The target, a plasmid stabilization system protein from the TACK group: MLAVKIHKSALKELNSLPTNMRSKILYACKSMTNDPFEGDVKPLTGLSGVFRKRVGDYRIAFSVNFAANEVLIIKIGKREKFYEEL

The starting antibody Fv: VH: EVQLQQSGPGLVKPSQTLSLTCAISGDSMSKSVGYYNWIRQSPSRGLEWLGRTVPNIRNGNDYAVSVKSRITINPDTSKNQFSLQLNSVTPEDTAVYYCARRVLPSDSDNDPEIKIVWGQGTMVTVSS VL: QAVVTQPASVSGSPGQSITISCTGTSSDVGNLKYVSWYQQHPGKAPKLIIYEVSKRPSGISYRFSGSKSGNTASLTISGLQAEDEANYYCSSSSNMRSFGGGTKVTVL

Co-folded model of the target and the binder:
């Protein structure tokens, strides 16, 4: 089981979401303890070890470190704005 | 078309090591990110995940608690293969063994279809 | 070890619809958003027929459909045909780490 940690800035993004979307995003983050690659996940080009998971109109950027047994949630945002701010 | 072809002996004596190989054709292990699994099936235990490797990510191996003291899964990206080694087998290890692969999309499509492929299966009997 | 449960068997007549249930056994994994279904004929490897609850891979008949309600996912086979007689496995994920006990479908 991987430990899922949320970067301070991503936590602020999470807490600013509408209640139903926050619940879906939180569930998606918690599911990464079993499998970070579950769902609509792909590698981010140019960022080694960094991935994005799509949840509706939102994207979750995260890194996976199997050696440290850890997933770090880096960013949460909508579609095009998400990619612009990376 | 991606295919997984299994090889290895079907009869193993108790206390010996079970060794199987899964060869991938139609795609490259070194260019994809994904899980490369070994799963076994018996009447008493059903489908049982044994472990996986993630060849392009360091320390990407994970094993089921029930076998983790006896199992090794090794990727060989130069041969486009991955192997299973299960030590100290008993008759309870008798099963059909499958390799199976799930890979992430590598580019282009924002609405990717999941890619899961299984090998043909190898019946392994552990008996004197 | 399975985190979901399935009935041991389901039967139906040709042309009918049947439904196989897949119920989560823990509230911590009770959201079945990533449920997948596999079909296995005797002597063959399992084949993915449904993923993420209701998505159908290319080449899978539209007669197979999936849904969920609460902590129960369902596979429905409409227009039942003889070749649908097989074992069907659900999993709470597509990572192949855990499977239900399987359901034998018999076509009468």
């Amino acid at each position: 089981m991987l430990a899922v940690k949320i970067h301070k800035s991503a936590l602020k993004e999470l807490n600013s979401l509408p209640t139903n979307m926050r619940s879906k995003i939180l569930y998606a983050c918690k599911s990464m303890t079993n499998d970070p690659f579950e769902g609509d996940v792909k590698p981010l080009t140019g960022l080694s070890g960094v991935f994005r998971k799509r949840v509706g109109d939102y994207r979750i950027a995260f890194s996976v470190n199997f050696a440290a047994n850890e997933v770090l949630i880096i960013k949460i945002g909508k579609r095009e704005k998400f990619y612009e701010e990376l | 078309e991606v295919q997984l072809q299994q090889s290895g002996p079907g009869l193993v004596k108790p206390s010996q090591t079970l060794s199987l190989t899964c060869a991938i054709s139609g795609d490259s292990m070194s260019k994809s990110v994904g899980y490369y699994n070994w799963i076994r099936q018996s009447p008493s235990r059903g489908l049982e995940w044994l472990g996986r490797t993630v060849p392009n990510i360091r320390n990407g191996n994970d094993y089921a608690v029930s076998v983790k003291s006896r199992i090794t899964i090794n990727p060989d990206t130069s041969k486009n293969q991955f192997s299973l080694q299960l030590n100290s087998v008993t008759p309870e290890d008798t099963a059909v063994y499958y390799c199976a692969r799930r890979v992430l999309p590598s580019d282009s499509d924002n609405d990717p279809e999941i890619k899961i492929v299984w090998g043909q299966g190898t019946m392994v009997t552990v008996s004197s | 070890q399975a985190v979901v449960t399935q009935p041991a068997s389901v039967s139906g007549s040709p042309g009918q619809s049947i439904t196989i249930s897949c119920t989560g056994t823990s509230s911590d994994v009770g959201n079945l958003k990533y449920v997948s279904w596999y079909q296995q004929h005797p002597g063959k490897a399992p084949k993915l027929i449904i993923y993420e609850v209701s998505k159908r891979p290319s080449g899978i008949s539209y007669r197979f459909s999936g849904s969920k309600s609460g902590n129960t996912a369902s596979l429905t086979i409409s227009g039942l045909q003889a070749e649908d007689e097989a074992n069907y496995y659900c999993s709470s994920s597509s990572n192949m780490r855990s499977f239900g006990g399987g359901t034998k479908v018999t076509v009468l």

The site centres on the target loop carrying Asp35, Phe37 and Glu38, with Lys42, Pro43 and Phe51 on strands and Phe66 in another loop. Antibody residues are marked heavy or light and numbered sequentially along each chain; unmarked residues are the target's. Every structure and outcome here comes from computation, with nothing measured at the bench.

The first step, heavy p.Asn59Leu/p.Pro105Arg, leaves predicted binding about level. Leucine trades a contact with Ala67 for Phe37, Phe51 and Phe66, while arginine gives up proline's contact with Lys42. The antibody shifts, and gains and losses may cancel. The starting design remains the incumbent.

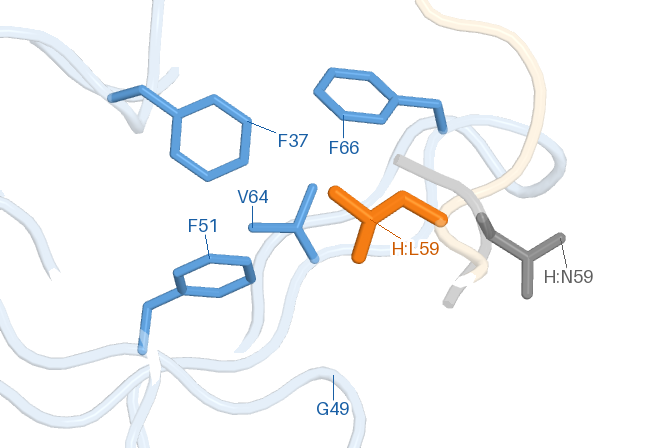
Heavy p.Asn59Leu near Phe37, Phe51 and Phe66, with the old binder laid onto the new pose, the old side chain gray, the new orange and target residues blue. Each close-up shows one of several predicted models, with close polar atoms joined by dashes; only those that persist from model to model count as bonds in the text.

With heavy p.Tyr35Lys/light p.Asn31Tyr, predicted binding is far weaker. Heavy Tyr35 normally hydrogen-bonds to Asp35 and rests on Phe37, and light Asn31 meets Tyr27. The variant cannot be placed reliably, so disruption of either patch is only a guess.

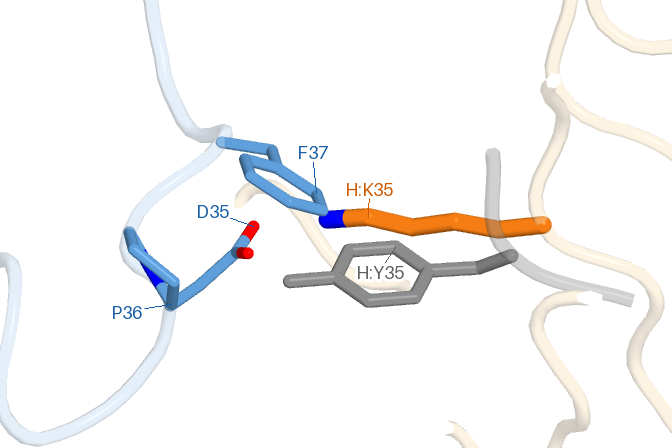
Heavy p.Tyr35Lys laid onto the earlier pose, beside Asp35 and Phe37.

Heavy p.Arg52Met/p.Arg58Ile is a poorer predicted binder. Both arginines only graze Phe66 in the incumbent, and the variant has no dependable pose, so the contacts leave this loss unexplained.

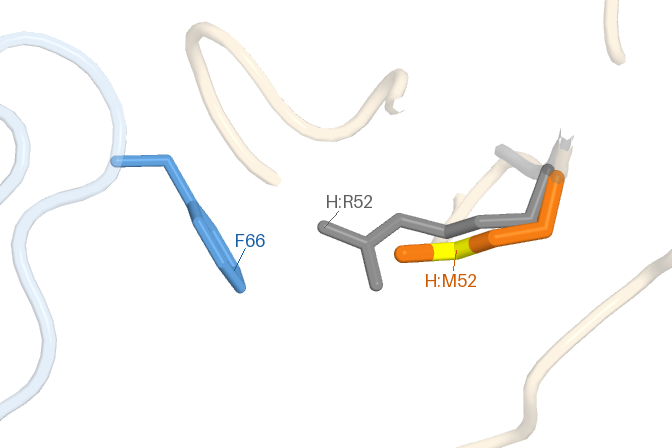
Heavy p.Arg52Met laid onto the earlier pose, near Phe66.

Heavy p.Arg102Tyr/light p.Tyr34Asp makes predicted binding much weaker. The original arginine hydrogen-bonds to the Phe37 backbone, and light Tyr34 covers Glu38 and Gly39. The new pose is uncertain, but an aspartate beside Glu38 would plausibly be repelled.

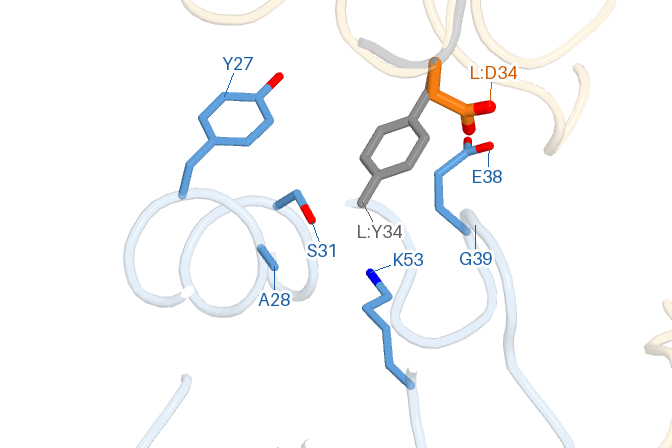
Light p.Tyr34Asp laid onto the earlier pose, near Tyr27, Glu38 and Gly39.

For heavy p.Ile57Val/p.Arg102Val, predicted binding is weaker. Heavy 57, which lies against Phe66, is shortened, and valine cannot supply the arginine's hydrogen bond to Phe37. No trustworthy pose emerges. Both replacements of heavy Arg102 accompany losses, suggesting it matters, though neither isolates it.

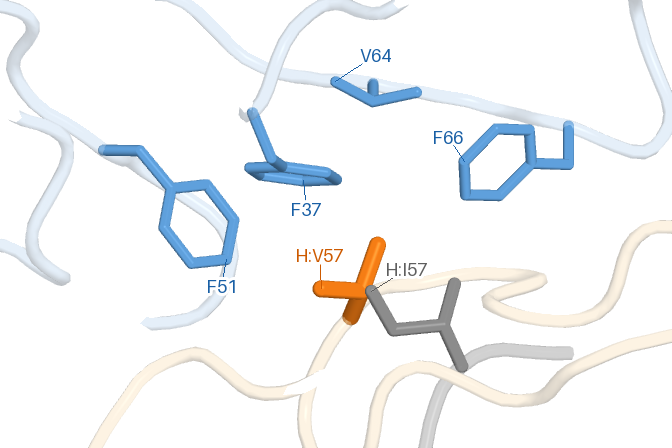
Heavy p.Ile57Val with Phe37, Phe51, Val64 and Phe66.

Heavy p.Tyr35Leu/p.Pro112Asn is a far better predicted binder and becomes the incumbent. Leucine keeps the Phe37 contact but releases Asp35, which now forms a salt bridge with heavy Arg52. Asparagine hydrogen-bonds to Lys42, where proline had no lasting partner. Removing the tyrosine may let the charges pair, but the credit cannot be divided between the mutations.

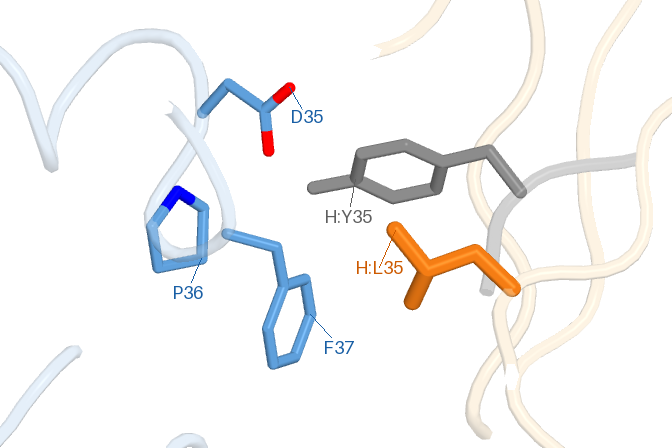
Heavy p.Tyr35Leu beside Asp35, Pro36 and Phe37.

Predicted binding is far weaker after heavy p.Arg52Asn/light p.Ser93Arg. The short, neutral asparagine loses the Asp35 salt bridge, while light Arg93 replaces serine's hydrogen bond to Glu38 with a salt bridge. Heavy Ile57 also leaves Phe66. The new charge pair apparently cannot make up for what goes.

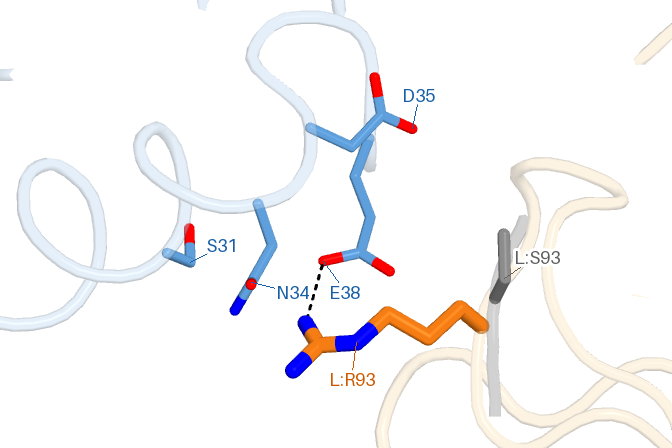
Light p.Ser93Arg with Asn34, Asp35 and Glu38.

Heavy p.Val33Leu/p.Gly60Val gives weaker predicted binding. Leucine meets the same Pro43 and Phe51, and heavy Val60 presses on Phe66, which glycine only brushed. Elsewhere, heavy Asp107 and heavy Asn112 lose contacts with Lys42, so the added bulk may disturb how heavy CDR3 sits.

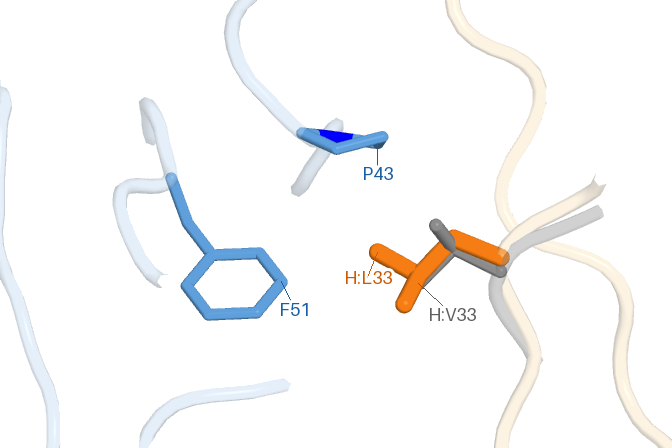
Heavy p.Val33Leu against Pro43 and Phe51.

The next step, heavy p.Leu35Pro/p.Asn112Lys, yields a poorer predicted binder. Proline still touches Phe37, but lysine loses the hydrogen bond to Lys42, as expected when an acceptor gives way to a positive charge. Heavy Ile57 also comes off Phe37 and Phe66.

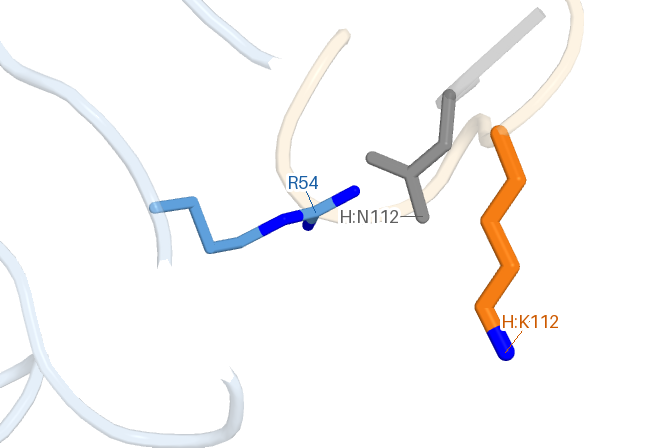
Heavy p.Asn112Lys near target Arg54, with the old binder laid onto the new pose.

With light p.Glu52Trp/p.Arg97Glu, predicted binding is weaker. Tryptophan sits more fully on Gly39 and Asp40 than the glutamate did. At light 97, however, the Asp35 salt bridge and the hydrogen bond to the Asn34 backbone give way to one carboxylate beside another, probably the larger effect.

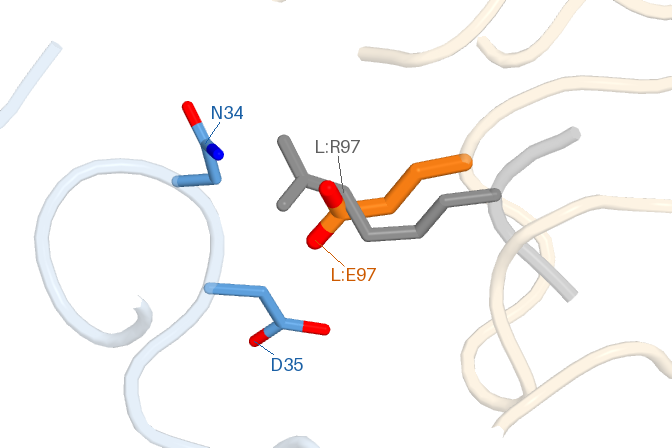
Light p.Arg97Glu beside Asn34 and Asp35.

With heavy p.Val54Ile/p.Ile57Thr, predicted binding is stronger, and both mutations join the incumbent. Heavy Ile54 settles on Phe37, which valine scarcely reached, while threonine largely gives up the old packing on Phe37, Phe51 and Phe66. Heavy Asn56 gains a backbone hydrogen bond to Ser48, and heavy Asn59 a hydrogen bond to Asn65, suggesting that the whole loop sits better.

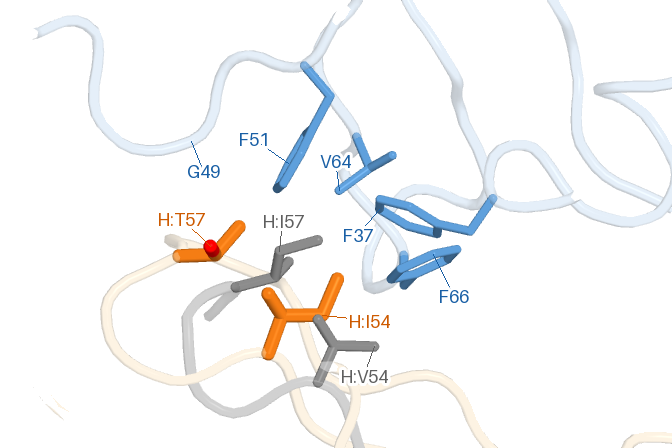
Heavy p.Val54Ile/p.Ile57Thr among Phe37, Phe51, Val64 and Phe66.

Heavy p.Leu35Ile/p.Asp109Met leaves predicted binding essentially unchanged, and the incumbent stays. Isoleucine covers Phe37 as leucine does. Heavy 109 bonds to Lys42 through its backbone, which probably explains why a different side chain is tolerated.

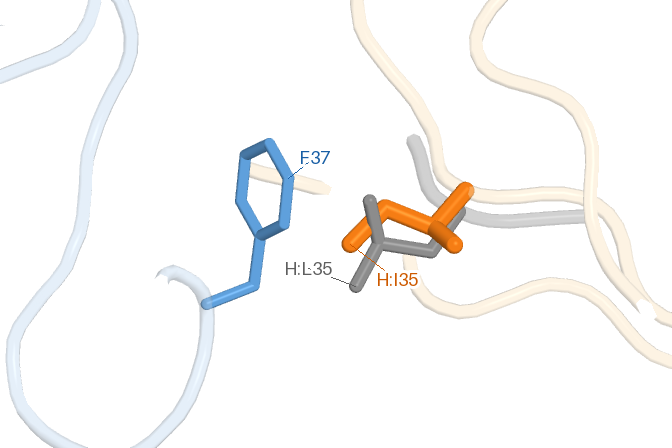
Heavy p.Leu35Ile against Phe37.

Heavy p.Asp107Tyr/light p.Ser93Arg is a poorer predicted binder. The aspartate forms a salt bridge with target Arg52 and hydrogen-bonds to Tyr83; tyrosine merely skims Lys42 and Thr45. Light Arg93 engages Asn34 and Glu38 where serine did little, but light Ser94 loses a hydrogen bond to Glu38, so the arginine may partly compete with its neighbour.

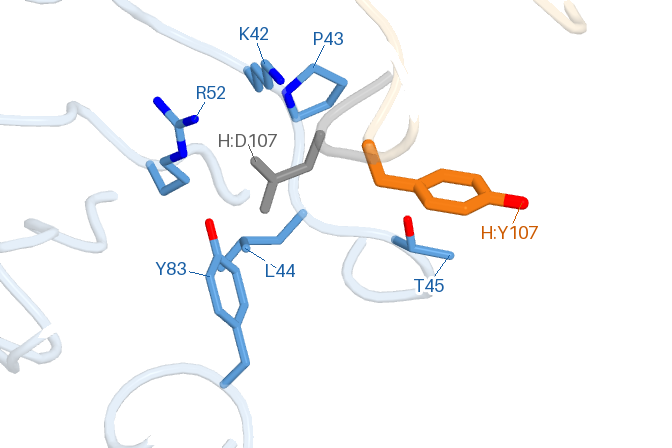
Heavy p.Asp107Tyr with target Lys42, Thr45, Arg52 and Tyr83.

Weaker predicted binding follows heavy p.Ile54Val/light p.Tyr34Asn. Valine still reaches Phe37, and asparagine hydrogen-bonds to Glu38 but no longer covers Gly39. The heavy-chain bonds to Ser48 and Asn65 disappear although heavy Thr57 remains, hinting that threonine alone does not secure them.

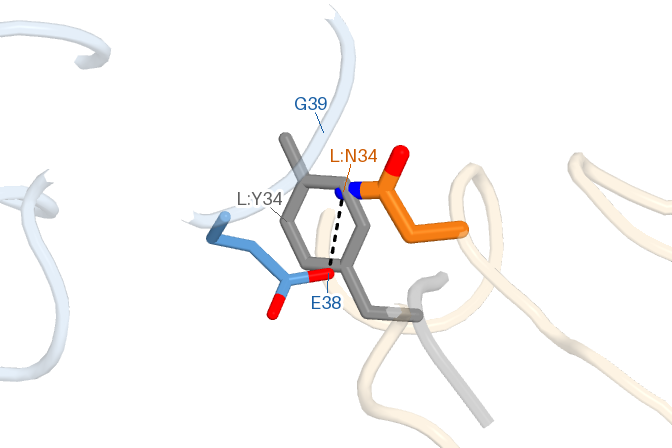
Light p.Tyr34Asn beside Glu38 and Gly39.

Heavy p.Leu35Val/p.Leu104Ile makes predicted binding weaker. Valine falls short of Phe37, and isoleucine meets Lys42 and Pro43 instead of Phe37 and Phe51. Both mutations are conservative, yet both withdraw from Phe37, so reach and branching seem to matter.

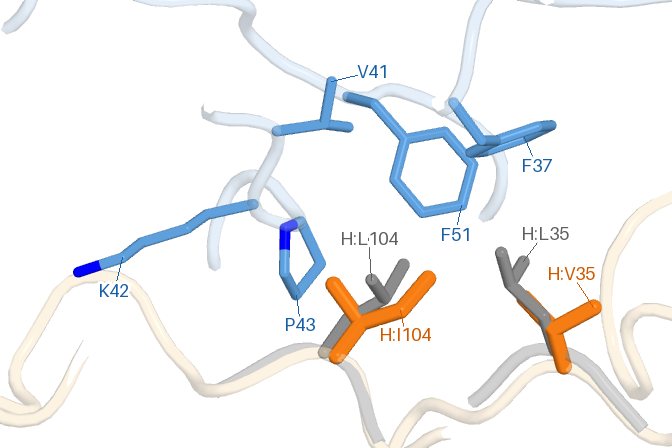
Heavy p.Leu35Val/p.Leu104Ile with Phe37, Lys42, Pro43 and Phe51.

From heavy p.Arg52Lys/light p.Ser94Pro comes a poorer predicted binder. Lysine keeps the charge but lies on Phe66 instead of pairing with Asp35. Proline, lacking a hydroxyl and a backbone NH, loses serine's hydrogen bonds to Glu38. Light Arg97 loses its Asp35 salt bridge too, suggesting an interdependent polar network.

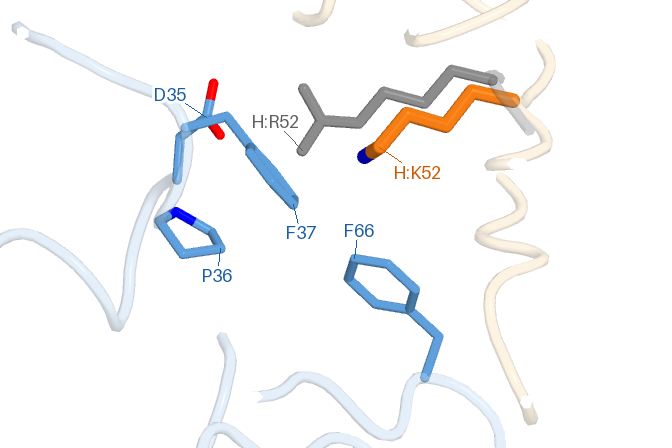
Heavy p.Arg52Lys with Asp35, Phe37 and Phe66.

For heavy p.Gly60Leu/p.Leu104Ala, predicted binding is far weaker. Heavy Leu60 reaches Phe51 and Phe66, while alanine abandons Phe37 and Phe51 for Lys42. The antibody shifts and loses its bonds to Ser48 and Asn65, perhaps because one spot is crowded and the other underfilled.

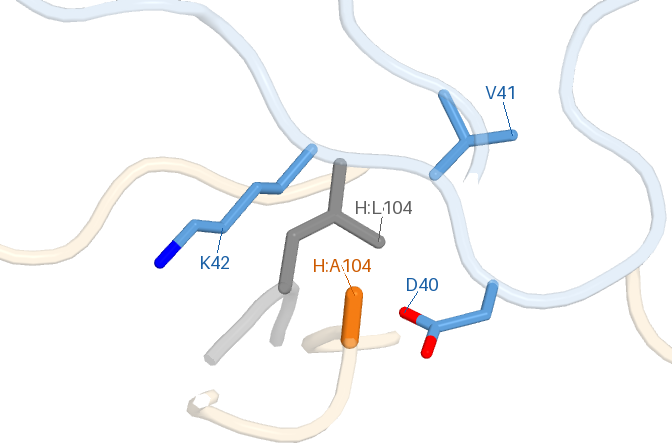
Heavy p.Leu104Ala near Asp40, Val41 and Lys42, with the old binder laid onto the new pose.

The best design overall carries heavy p.Tyr35Leu/p.Val54Ile/p.Ile57Thr/p.Pro112Asn and is a far better predicted binder than the start, with a confidently modelled interface: VH: EVQLQQSGPGLVKPSQTLSLTCAISGDSMSKSVGLYNWIRQSPSRGLEWLGRTIPNTRNGNDYAVSVKSRITINPDTSKNQFSLQLNSVTPEDTAVYYCARRVLPSDSDNDNEIKIVWGQGTMVTVSS VL: QAVVTQPASVSGSPGQSITISCTGTSSDVGNLKYVSWYQQHPGKAPKLIIYEVSKRPSGISYRFSGSKSGNTASLTISGLQAEDEANYYCSSSSNMRSFGGGTKVTVL

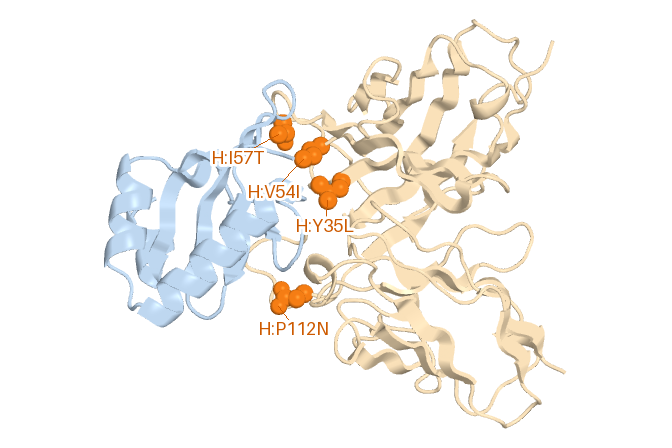
The final complex, with the target pale blue, the antibody pale orange and side chains that differ from the start as orange spheres.

Since mutations come in pairs throughout, preferences at single positions are inferences. The predictions favor aliphatic cover for Phe37 and Phe51: leucine or isoleucine at heavy 35, isoleucine at heavy 54 alongside threonine at heavy 57, and leucine at heavy 104. Around this core they favor matched polar partners, with heavy Arg52 and light Arg97 on Asp35, heavy Arg102 on the Phe37 backbone, and light Ser94 and light Tyr34 on Glu38. On the basic side, heavy Asp107 pairs with target Arg52, and heavy Asn112 hydrogen-bonds to Lys42.

They disfavor shortening the core side chains, adding bulk at heavy 60, placing like charges near Asp35, Glu38 or Lys42, and giving up an established salt bridge for a new contact elsewhere.